# An antibody Fv against a stress-response A/B barrel protein

The target is a stress-response A/B barrel domain-containing protein from the fungal order Helotiales. The site is largely helical, bordered by a short loop and several strands, and mixes charged side chains with hydrophobic ones.

Target sequence, possibly one domain of the protein: MAGIIRITMFKAPTQSSRDALLKNYEKLSKTAVKNSTPYILSLQAGESQPNDPRTQGYSVVAKTEFKDLEDMKYYEDSCEAHRWFKGEVKNLGVEGVCCVFFEASVVG

Starting antibody Fv: VH: QVQLVESGGGVVRPGRSLRLSCAASGFTFSDYHMNWVRQAPGKGLEWVAYIKDDGSVKYYRDSVKGRFTISRDDSKNTLYLQMNSLRTEDTAVYYCARILIEYSGEFKHPLGMDVWGLGTTVTVSS VL: DIVMTQSPLSLSVTPGEPASISCRSSQSRYISEFNNDVDWYLQKPGHSPQLLIYLDSKRFSGVPDRFSGSGSGTEYTLKISRVEAEDVGVYYCMQAGLRSATFGQGTKLEIK

The two are predicted to dock like this:
């Protein structure tokens, strides 16, 4: 019943690195499969709002949702599209990454 | 037939410079990310520097950052390591290494280092 | 940066007997998802290193099936089911992080 929500934030210092991350997230959303079937319930990514000092350098944020922990572990360990995505991140000069995941305790 | 050949090593005093070259043959050099890895006498392997296939991203171990510069010239199929302000602790055999690439459909996956040169020796001594 | 800790640092094995080498990463792949899978390399006496295992467990082309790799999280193991004389050398694990790469200290394998 409860799904898994995953938030990933990147310190991407240049506009070209931010643009590449978003382009790569778009490809990820279109190509990620488990047993030839899409399994990511939703994927949203964007640049953080400019001129907000609270961002602390996190300039790109993605939210991914999975049916359960098994699908999130598949995303981390086995998904070929996500493996490609991670390899591409290493070539963008990203200075830091923060990733958290949770089940929603509060739904509004 | 895939081959990497290092050159440019030698004996120098501390504070001097050397430029290492790594000539690649038998593969499309511009498709590959590359590493420099070194090994001090009697010691283990130590990663030194990385360069992306198009040269746009470079990484260095902290102890060489600001002193060493990795570069590539795809028209000459050659990888370079410019080593400035050399120190005695930089004494080592220096290897260039190709990062293995596997394709899965349209996905390009960089992996471990599948091709290594024979190495070139740098000795920094007073 | 990632620290890779190998154990043992030296290993003496009777021909035909198994050997096992472990490598512990200071950072879990599940905590730092941008760490690569672990590679294993062999450096035979007087030679350049050669790739044995990548993706934690995948044998590189030409590597005999007596070599196997496994592991998850922070713990990784290279096993040789039956050691042969040609297996003598120093074994290194390696893991790449987001902006760096780290080898283990090496494990010297000898025949007794």
């Amino acid at each position: 019943m409860a799904g898994i929500i995953r938030i990933t934030m990147f310190k991407a210092p240049t506009q070209s690195s931010r643009d590449a991350l978003l382009k790569n997230y778009e490809k990820l959303s279109k190509t990620a499969v488990k047993n030839s079937t899409p399994y990511i319930l939703s994927l949203q990514a964007g640049e953080s709002q400019p001129n907000d000092p609270r961002t602390q350098g996190y300039s790109v944020v993605a939210k991914t949702e999975f049916k359960d922990l098994e699908d999130m572990k598949y995303y981390e360990d086995s998904c070929e599209a996500h493996r490609w995505f991670k390899g591409e991140v290493k070539n963008l000069g990203v200075e830091g990454v923060c990733c958290v995941f949770f089940e929603a305790s509060v739904v509004g | 037939q895939v081959q990497l050949v290092e050159s440019g090593g030698g004996v120098v005093r501390p504070g001097r410079s050397l430029r290492l070259s790594c000539a690649a043959s038998g593969f499309t050099f511009s498709d590959y990310h590359m590493n420099w890895v070194r090994q001090a006498p009697g010691k283990g392997l130590e990663w030194v520097a990385y360069i992306k296939d198009d040269g746009s991203v470079k990484y260095y171990r902290d102890s060489v950052k600001g002193r060493f510069t990795i570069s590539r010239d795809d028209s000459k199929n050659t990888l370079y390591l410019q080593m400035n302000s050399l120190r005695t602790e930089d004494t080592a055999v220096y290897y260039c290494a190709r990062i293995l690439i596997e394709y899965s459909g349209e996905f390009k996956h960089p992996l471990g280092m599948d091709v290594w040169g024979l190495g070139t020796t740098v000795t920094v001594s007073s | 940066d990632i620290v890779m800790t190998q154990s043992p640092l030296s290993l003496s094995v009777t021909p035909g007997e198994p050997a096992s080498i472990s490598c512990r990463s200071s950072q879990s792949r599940y905590i730092s998802e941008f760490n690569n899978d672990v590679d294993w390399y062999l450096q035979k006496p007087g030679h350049s290193p050669q790739l044995l295992i990548y993706l934690d467990s995948k044998r590189f082309s030409g590597v005999p099936d007596r070599f196997s790799g496994s592991g998850s999280g922070t713990e990784y193991t290279l096993k040789i089911s039956r050691v042969e004389a040609e297996d003598v050398g120093v074994y290194y694990c390696m893991q790449a992080g987001l902006r760096s790469a780290t080898f283990g200290q090496g494990t010297k394998l000898e025949i007794k």

Numbering is sequential along each chain. Binder residues are marked heavy or light, and unmarked residues belong to the target. Each step edits the template, the best design so far. All structures and effects on binding are computed, and none has been tested by experiment.

## The light loop and the helical face

Step 1 is light F34Y, and predicted binding stays about the same. In CDR-L1, the phenylalanine lies against F10, K86, V89 and V97, and its backbone hydrogen-bonds to K90. Tyrosine keeps all but the F10 contact and finds no new partner for its hydroxyl. The template is unchanged.

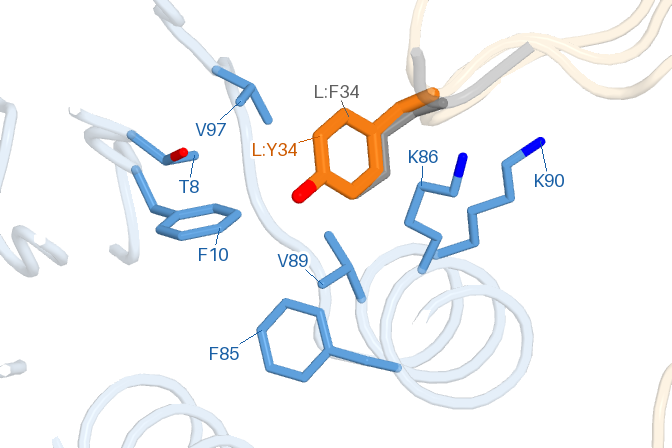
Light F34Y, with the old side chain in gray, the new in orange and target residues including F10, K86, V89 and V97 in blue. These views use one predicted model apiece and draw its polar contacts as dashes; the discussion ignores those that don't recur across predictions.

Step 2 brings heavy K108P, and modelled binding persists essentially unchanged. This CDR-H3 lysine only grazes W84, whereas proline rests against it. The added packing apparently counts for little, and the edit is not kept.

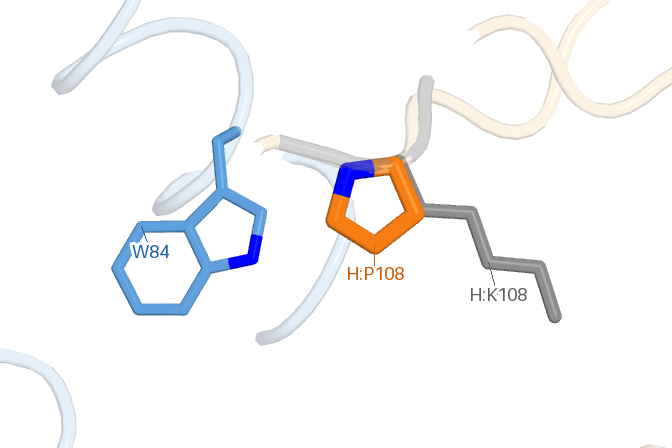
Heavy K108P beside target W84.

Step 3, light D37Q, is expected to make the binder neither tighter nor looser. The CDR-L1 aspartate has no lasting target contact, and glutamine merely brushes R83, so little is gained or lost. The template keeps aspartate.

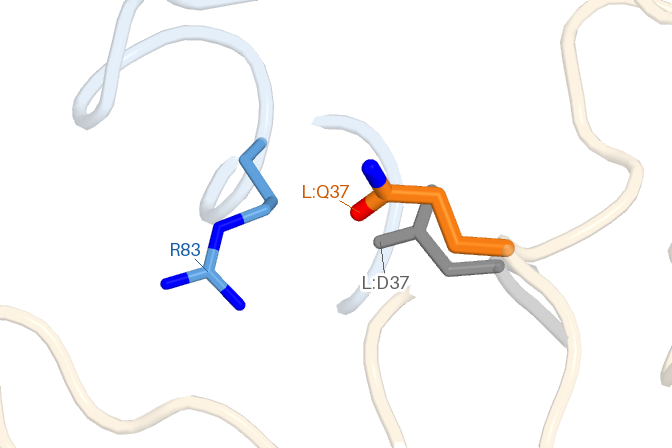
Light D37Q beside target R83.

After step 4, light E33Y, predicted binding is about the same. The glutamate forms a salt bridge with R6 and touches K86, but sits near the like charge of E76. Tyrosine lies against T8, F10, H82, F85, K86 and V97 and hydrogen-bonds to H82. Light R29 and light Y30 gain polar bonds to D77, while light F34 loses its bond to K90 and light L98 its packing there. Gains and losses seem to cancel, and the template stands.

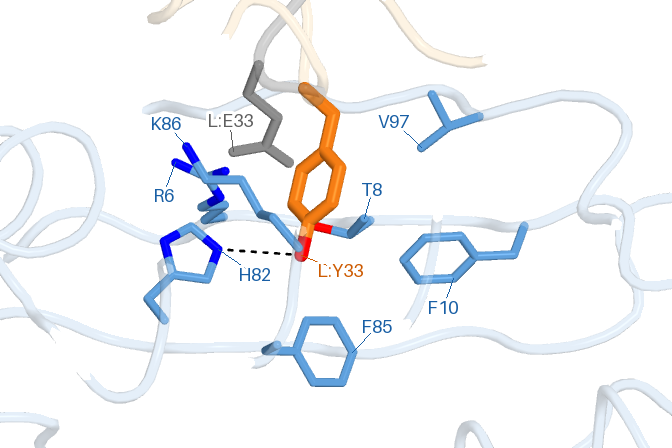
Light E33Y among target R6, F10, H82, K86 and V97.

## Heavy CDR3 along the helices

Step 5 introduces heavy E106K, and computed binding deteriorates. Glutamate rests against K27, but lysine hardly reaches it. Repulsion between two positive side chains is a plausible cause, and glutamate is retained.

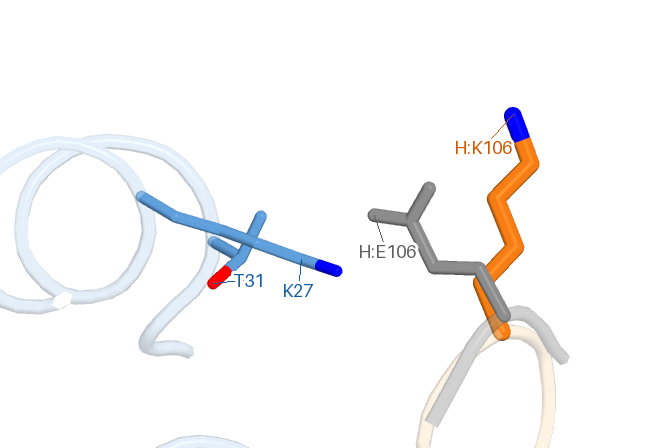
Heavy E106K near target K27 and T31.

Step 6, heavy F107I/light L55I, is predicted to leave the binder about as tight as the template. The phenylalanine spans K27, T31, E80, A81 and W84, whereas isoleucine reaches only W84. Hydrogen bonds to E80 and K90 also disappear elsewhere. Closer packing of light I55, in CDR-L2, against R83 and a bond from light Y30 to D77 may compensate. Neither edit is kept.

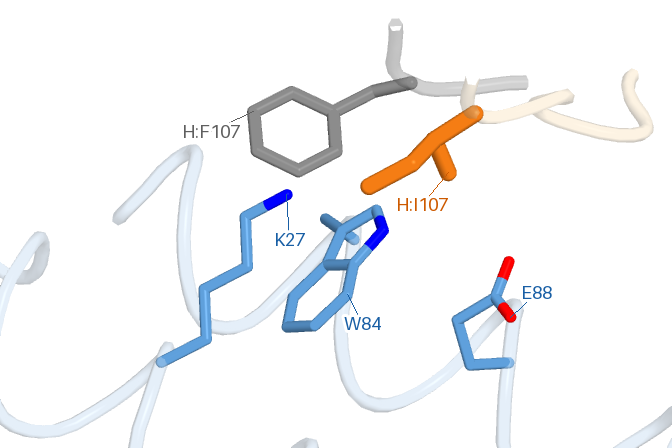
Heavy F107I near target K27, W84 and E88, with the old binder superposed on the new pose.

Predicted binding after step 7, heavy G112A, is stronger. Neither residue makes steady contact with the target, but in CDR-L3 the backbone of light G97 gains a hydrogen bond to K90, and light L98 meets V94. Alanine restricts backbone freedom and may help settle the loops, though the contacts do not establish this. The variant becomes the template.

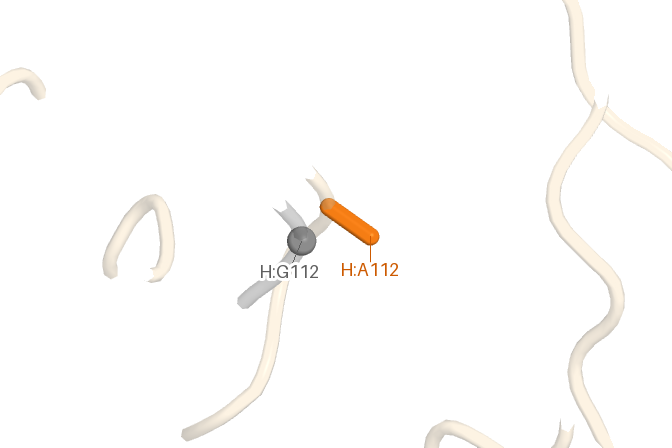
Heavy G112A, with no target residue near enough to be drawn.

With step 8, heavy F107E/light Y30S, modelled binding deteriorates. Glutamate keeps the W84 contact and forms a salt bridge with K27, but gives up the ring's broad packing and approaches negative E88. Serine loses the tyrosine's faint contacts with R6 and E76. The pose shifts, and heavy S104 and heavy H109 lose their hydrogen bonds to E80. Either edit could be responsible, and both are dropped.

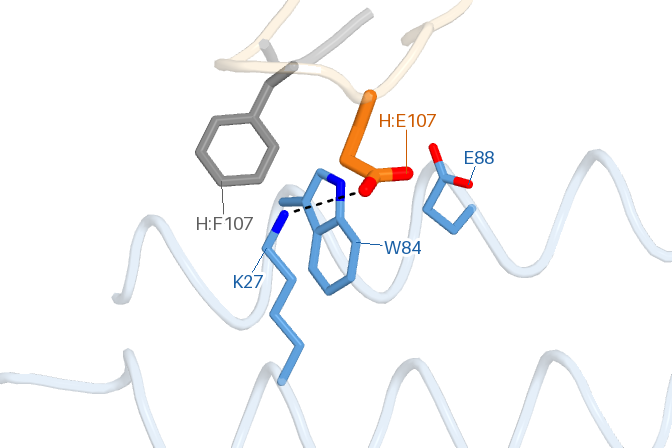
Heavy F107E near target K27, W84 and E88, with the old binder superposed on the new pose.

## The target helix from E80 to N91

Step 9, heavy Y50P, is predicted to give a far looser binder. The CDR-H2 tyrosine lies against K90 and hydrogen-bonds to N91. With proline, the complex cannot be modelled reliably. Proline lacks the tyrosine's reach and hydroxyl and may also distort the backbone. Tyrosine stays.

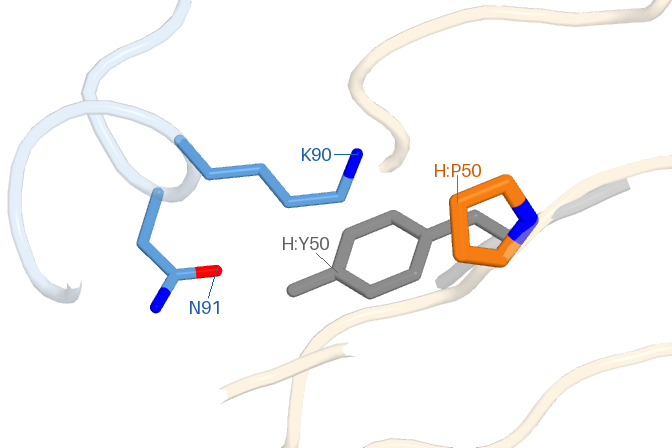
Heavy Y50P beside target K90 and N91, with the variant superposed on the earlier pose.

After step 10, heavy H109N/light I31D, computed binding is weaker. Histidine hydrogen-bonds to E80 and lies against R83 and W84, and asparagine trades these for a bond to E88. Aspartate loses the isoleucine's slight contact with C99, and light L98 leaves V94. Reduced packing on either chain may explain the decline, and the template stands.

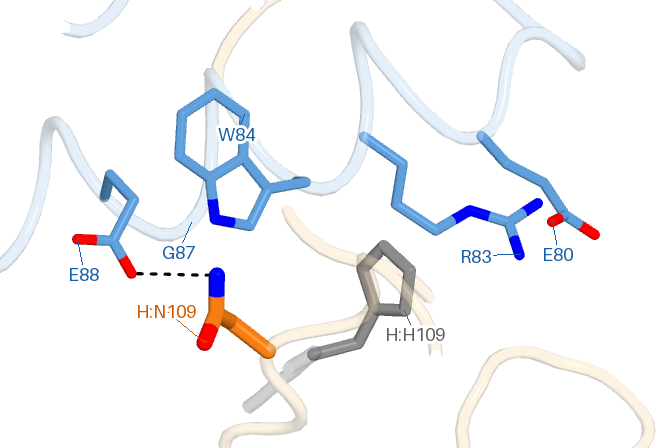
Heavy H109N among target E80, R83, W84 and E88.

Step 11 brings heavy Y50L/heavy F107I, and predicted binding deteriorates sharply. No reliable pose emerges once both rings are gone, one from K90 and N91, the other from the patch around W84. The isoleucine was tolerated in step 6, which casts suspicion on the leucine, but the background differs and the losses may compound. Both edits are discarded.

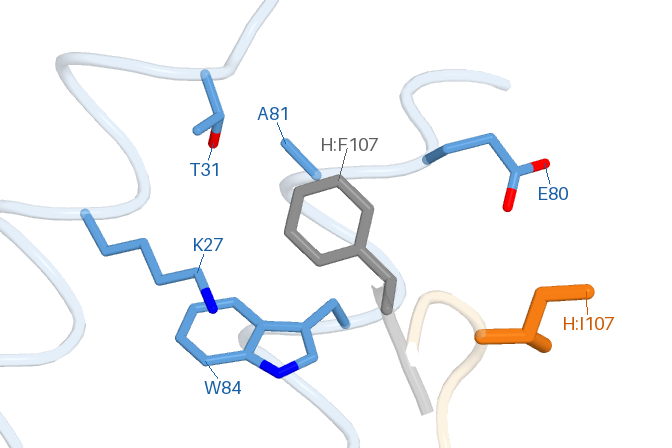
Heavy F107I with target K27, T31, E80, A81 and W84.

Step 12, light F34N/light N35Y, is expected to make the binder much looser. Asparagine loses the phenylalanine's contact with V89, while the new tyrosine rests on K86 as its predecessor does. Despite new contacts with D77 and V89 elsewhere, light E33 loses its salt bridge to R6 and light R99 its bond to the V94 backbone. This suggests a wider disturbance of the light loops, and the pair is not kept.

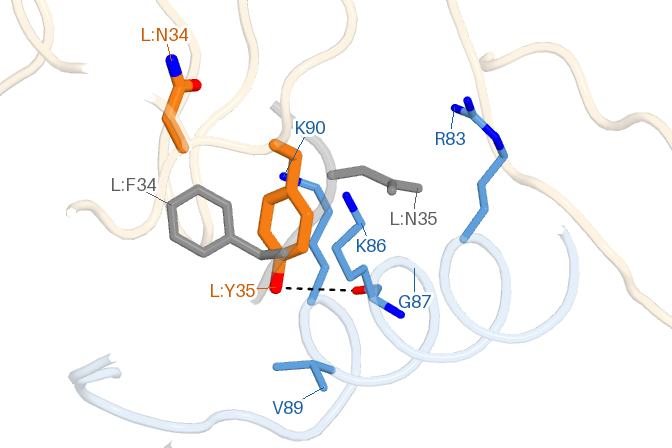
Light F34N/light N35Y near target R83, K86, V89 and K90.

Predicted binding after step 13, heavy P110D/light Y30F, is far stronger. The CDR-H3 proline has no lasting target contact, whereas aspartate hydrogen-bonds to N91, despite lying near E88. Phenylalanine grazes E76 as tyrosine does, but no longer R6. Hydrogen bonds appear from the heavy E106 backbone to K27 and from light N35 to the R83 backbone, and heavy V57 moves from N91 to G93. The added bonds plausibly explain the gain, though neither edit is tested alone. Both enter the template.

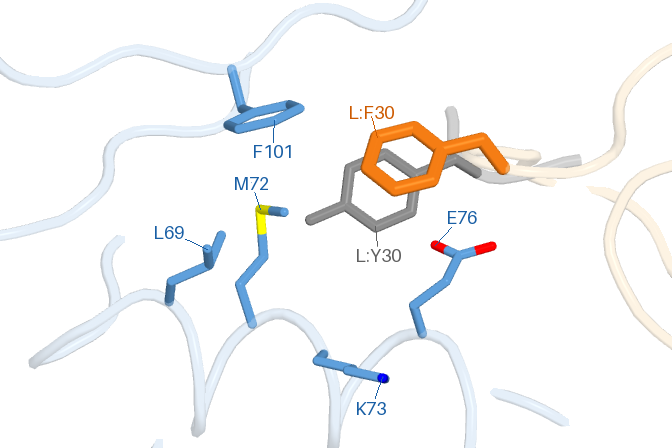
Light Y30F near target M72, K73, E76 and F101.

## The CDR3 loops at E80 and V94

Step 14 introduces heavy S104K/light L98N, and modelled binding deteriorates greatly. Lysine replaces the serine's hydrogen bond to E80 with packing and a salt bridge. Leucine covers V94, G96 and V97, whereas polar asparagine only skims K90 and V94. The heavy E106 backbone also loses its bond to K27. Lost hydrophobic contact may outweigh the salt bridge, or lysine may itself be costly. Neither edit is kept.

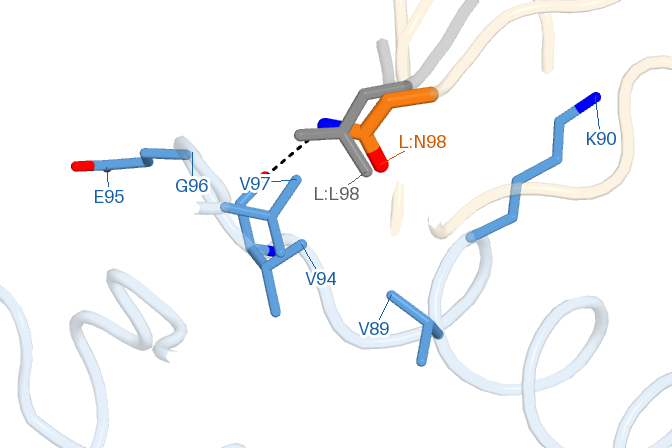
Light L98N near target K90, V94, G96 and V97.

Step 15, heavy F107H, is predicted to make the binder neither tighter nor looser. Histidine preserves the ring's packing and adds hydrogen bonds to T31 and E80. Its neighbors close in on E80, while light N35 loses its bond to R83. The new bonds may only repay the cost of taking a polar ring out of water. Phenylalanine stays.

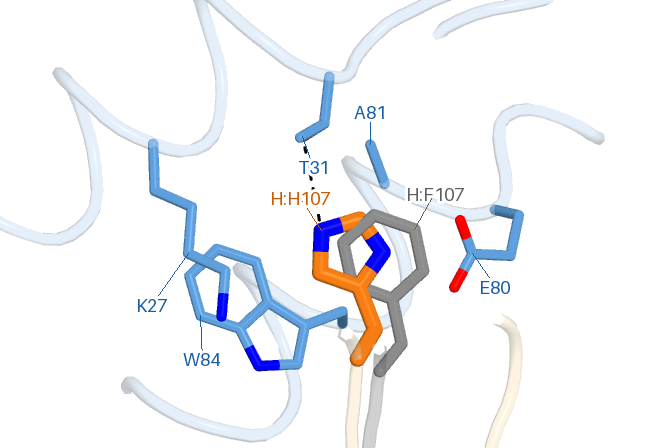
Heavy F107H among target K27, T31, E80, A81 and W84.

## The whole interface

The best design carries heavy P110D/heavy G112A/light Y30F. Its interface is modelled with confidence, and it is predicted to bind far better than the starting Fv.

Final sequence: VH: QVQLVESGGGVVRPGRSLRLSCAASGFTFSDYHMNWVRQAPGKGLEWVAYIKDDGSVKYYRDSVKGRFTISRDDSKNTLYLQMNSLRTEDTAVYYCARILIEYSGEFKHDLAMDVWGLGTTVTVSS VL: DIVMTQSPLSLSVTPGEPASISCRSSQSRFISEFNNDVDWYLQKPGHSPQLLIYLDSKRFSGVPDRFSGSGSGTEYTLKISRVEAEDVGVYYCMQAGLRSATFGQGTKLEIK

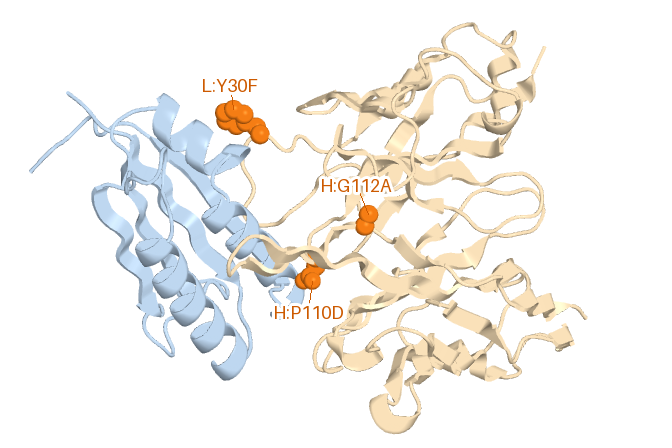
The final complex, with the target in pale blue, the binder in pale orange and side chains that differ from the start as orange spheres.

The predictions favor tyrosine at heavy 50 against K90 and N91, and a flat ring, phenylalanine or histidine, at heavy 107 across the patch around W84, although isoleucine there is tolerated in one pairing. They also favor alanine at heavy 112, away from the contact surface, and aspartate at heavy 110 together with phenylalanine at light 30. Paired edits suggest, less directly, keeping serine at heavy 104 for E80, histidine at heavy 109 for R83 and W84, an aromatic residue at light 34, and leucine at light 98 for V94 and V97.

They disfavor lysine at heavy 106 beside K27, loss of the heavy 50 tyrosine, and combinations that trade established packing for polar side chains, even when a new salt bridge forms.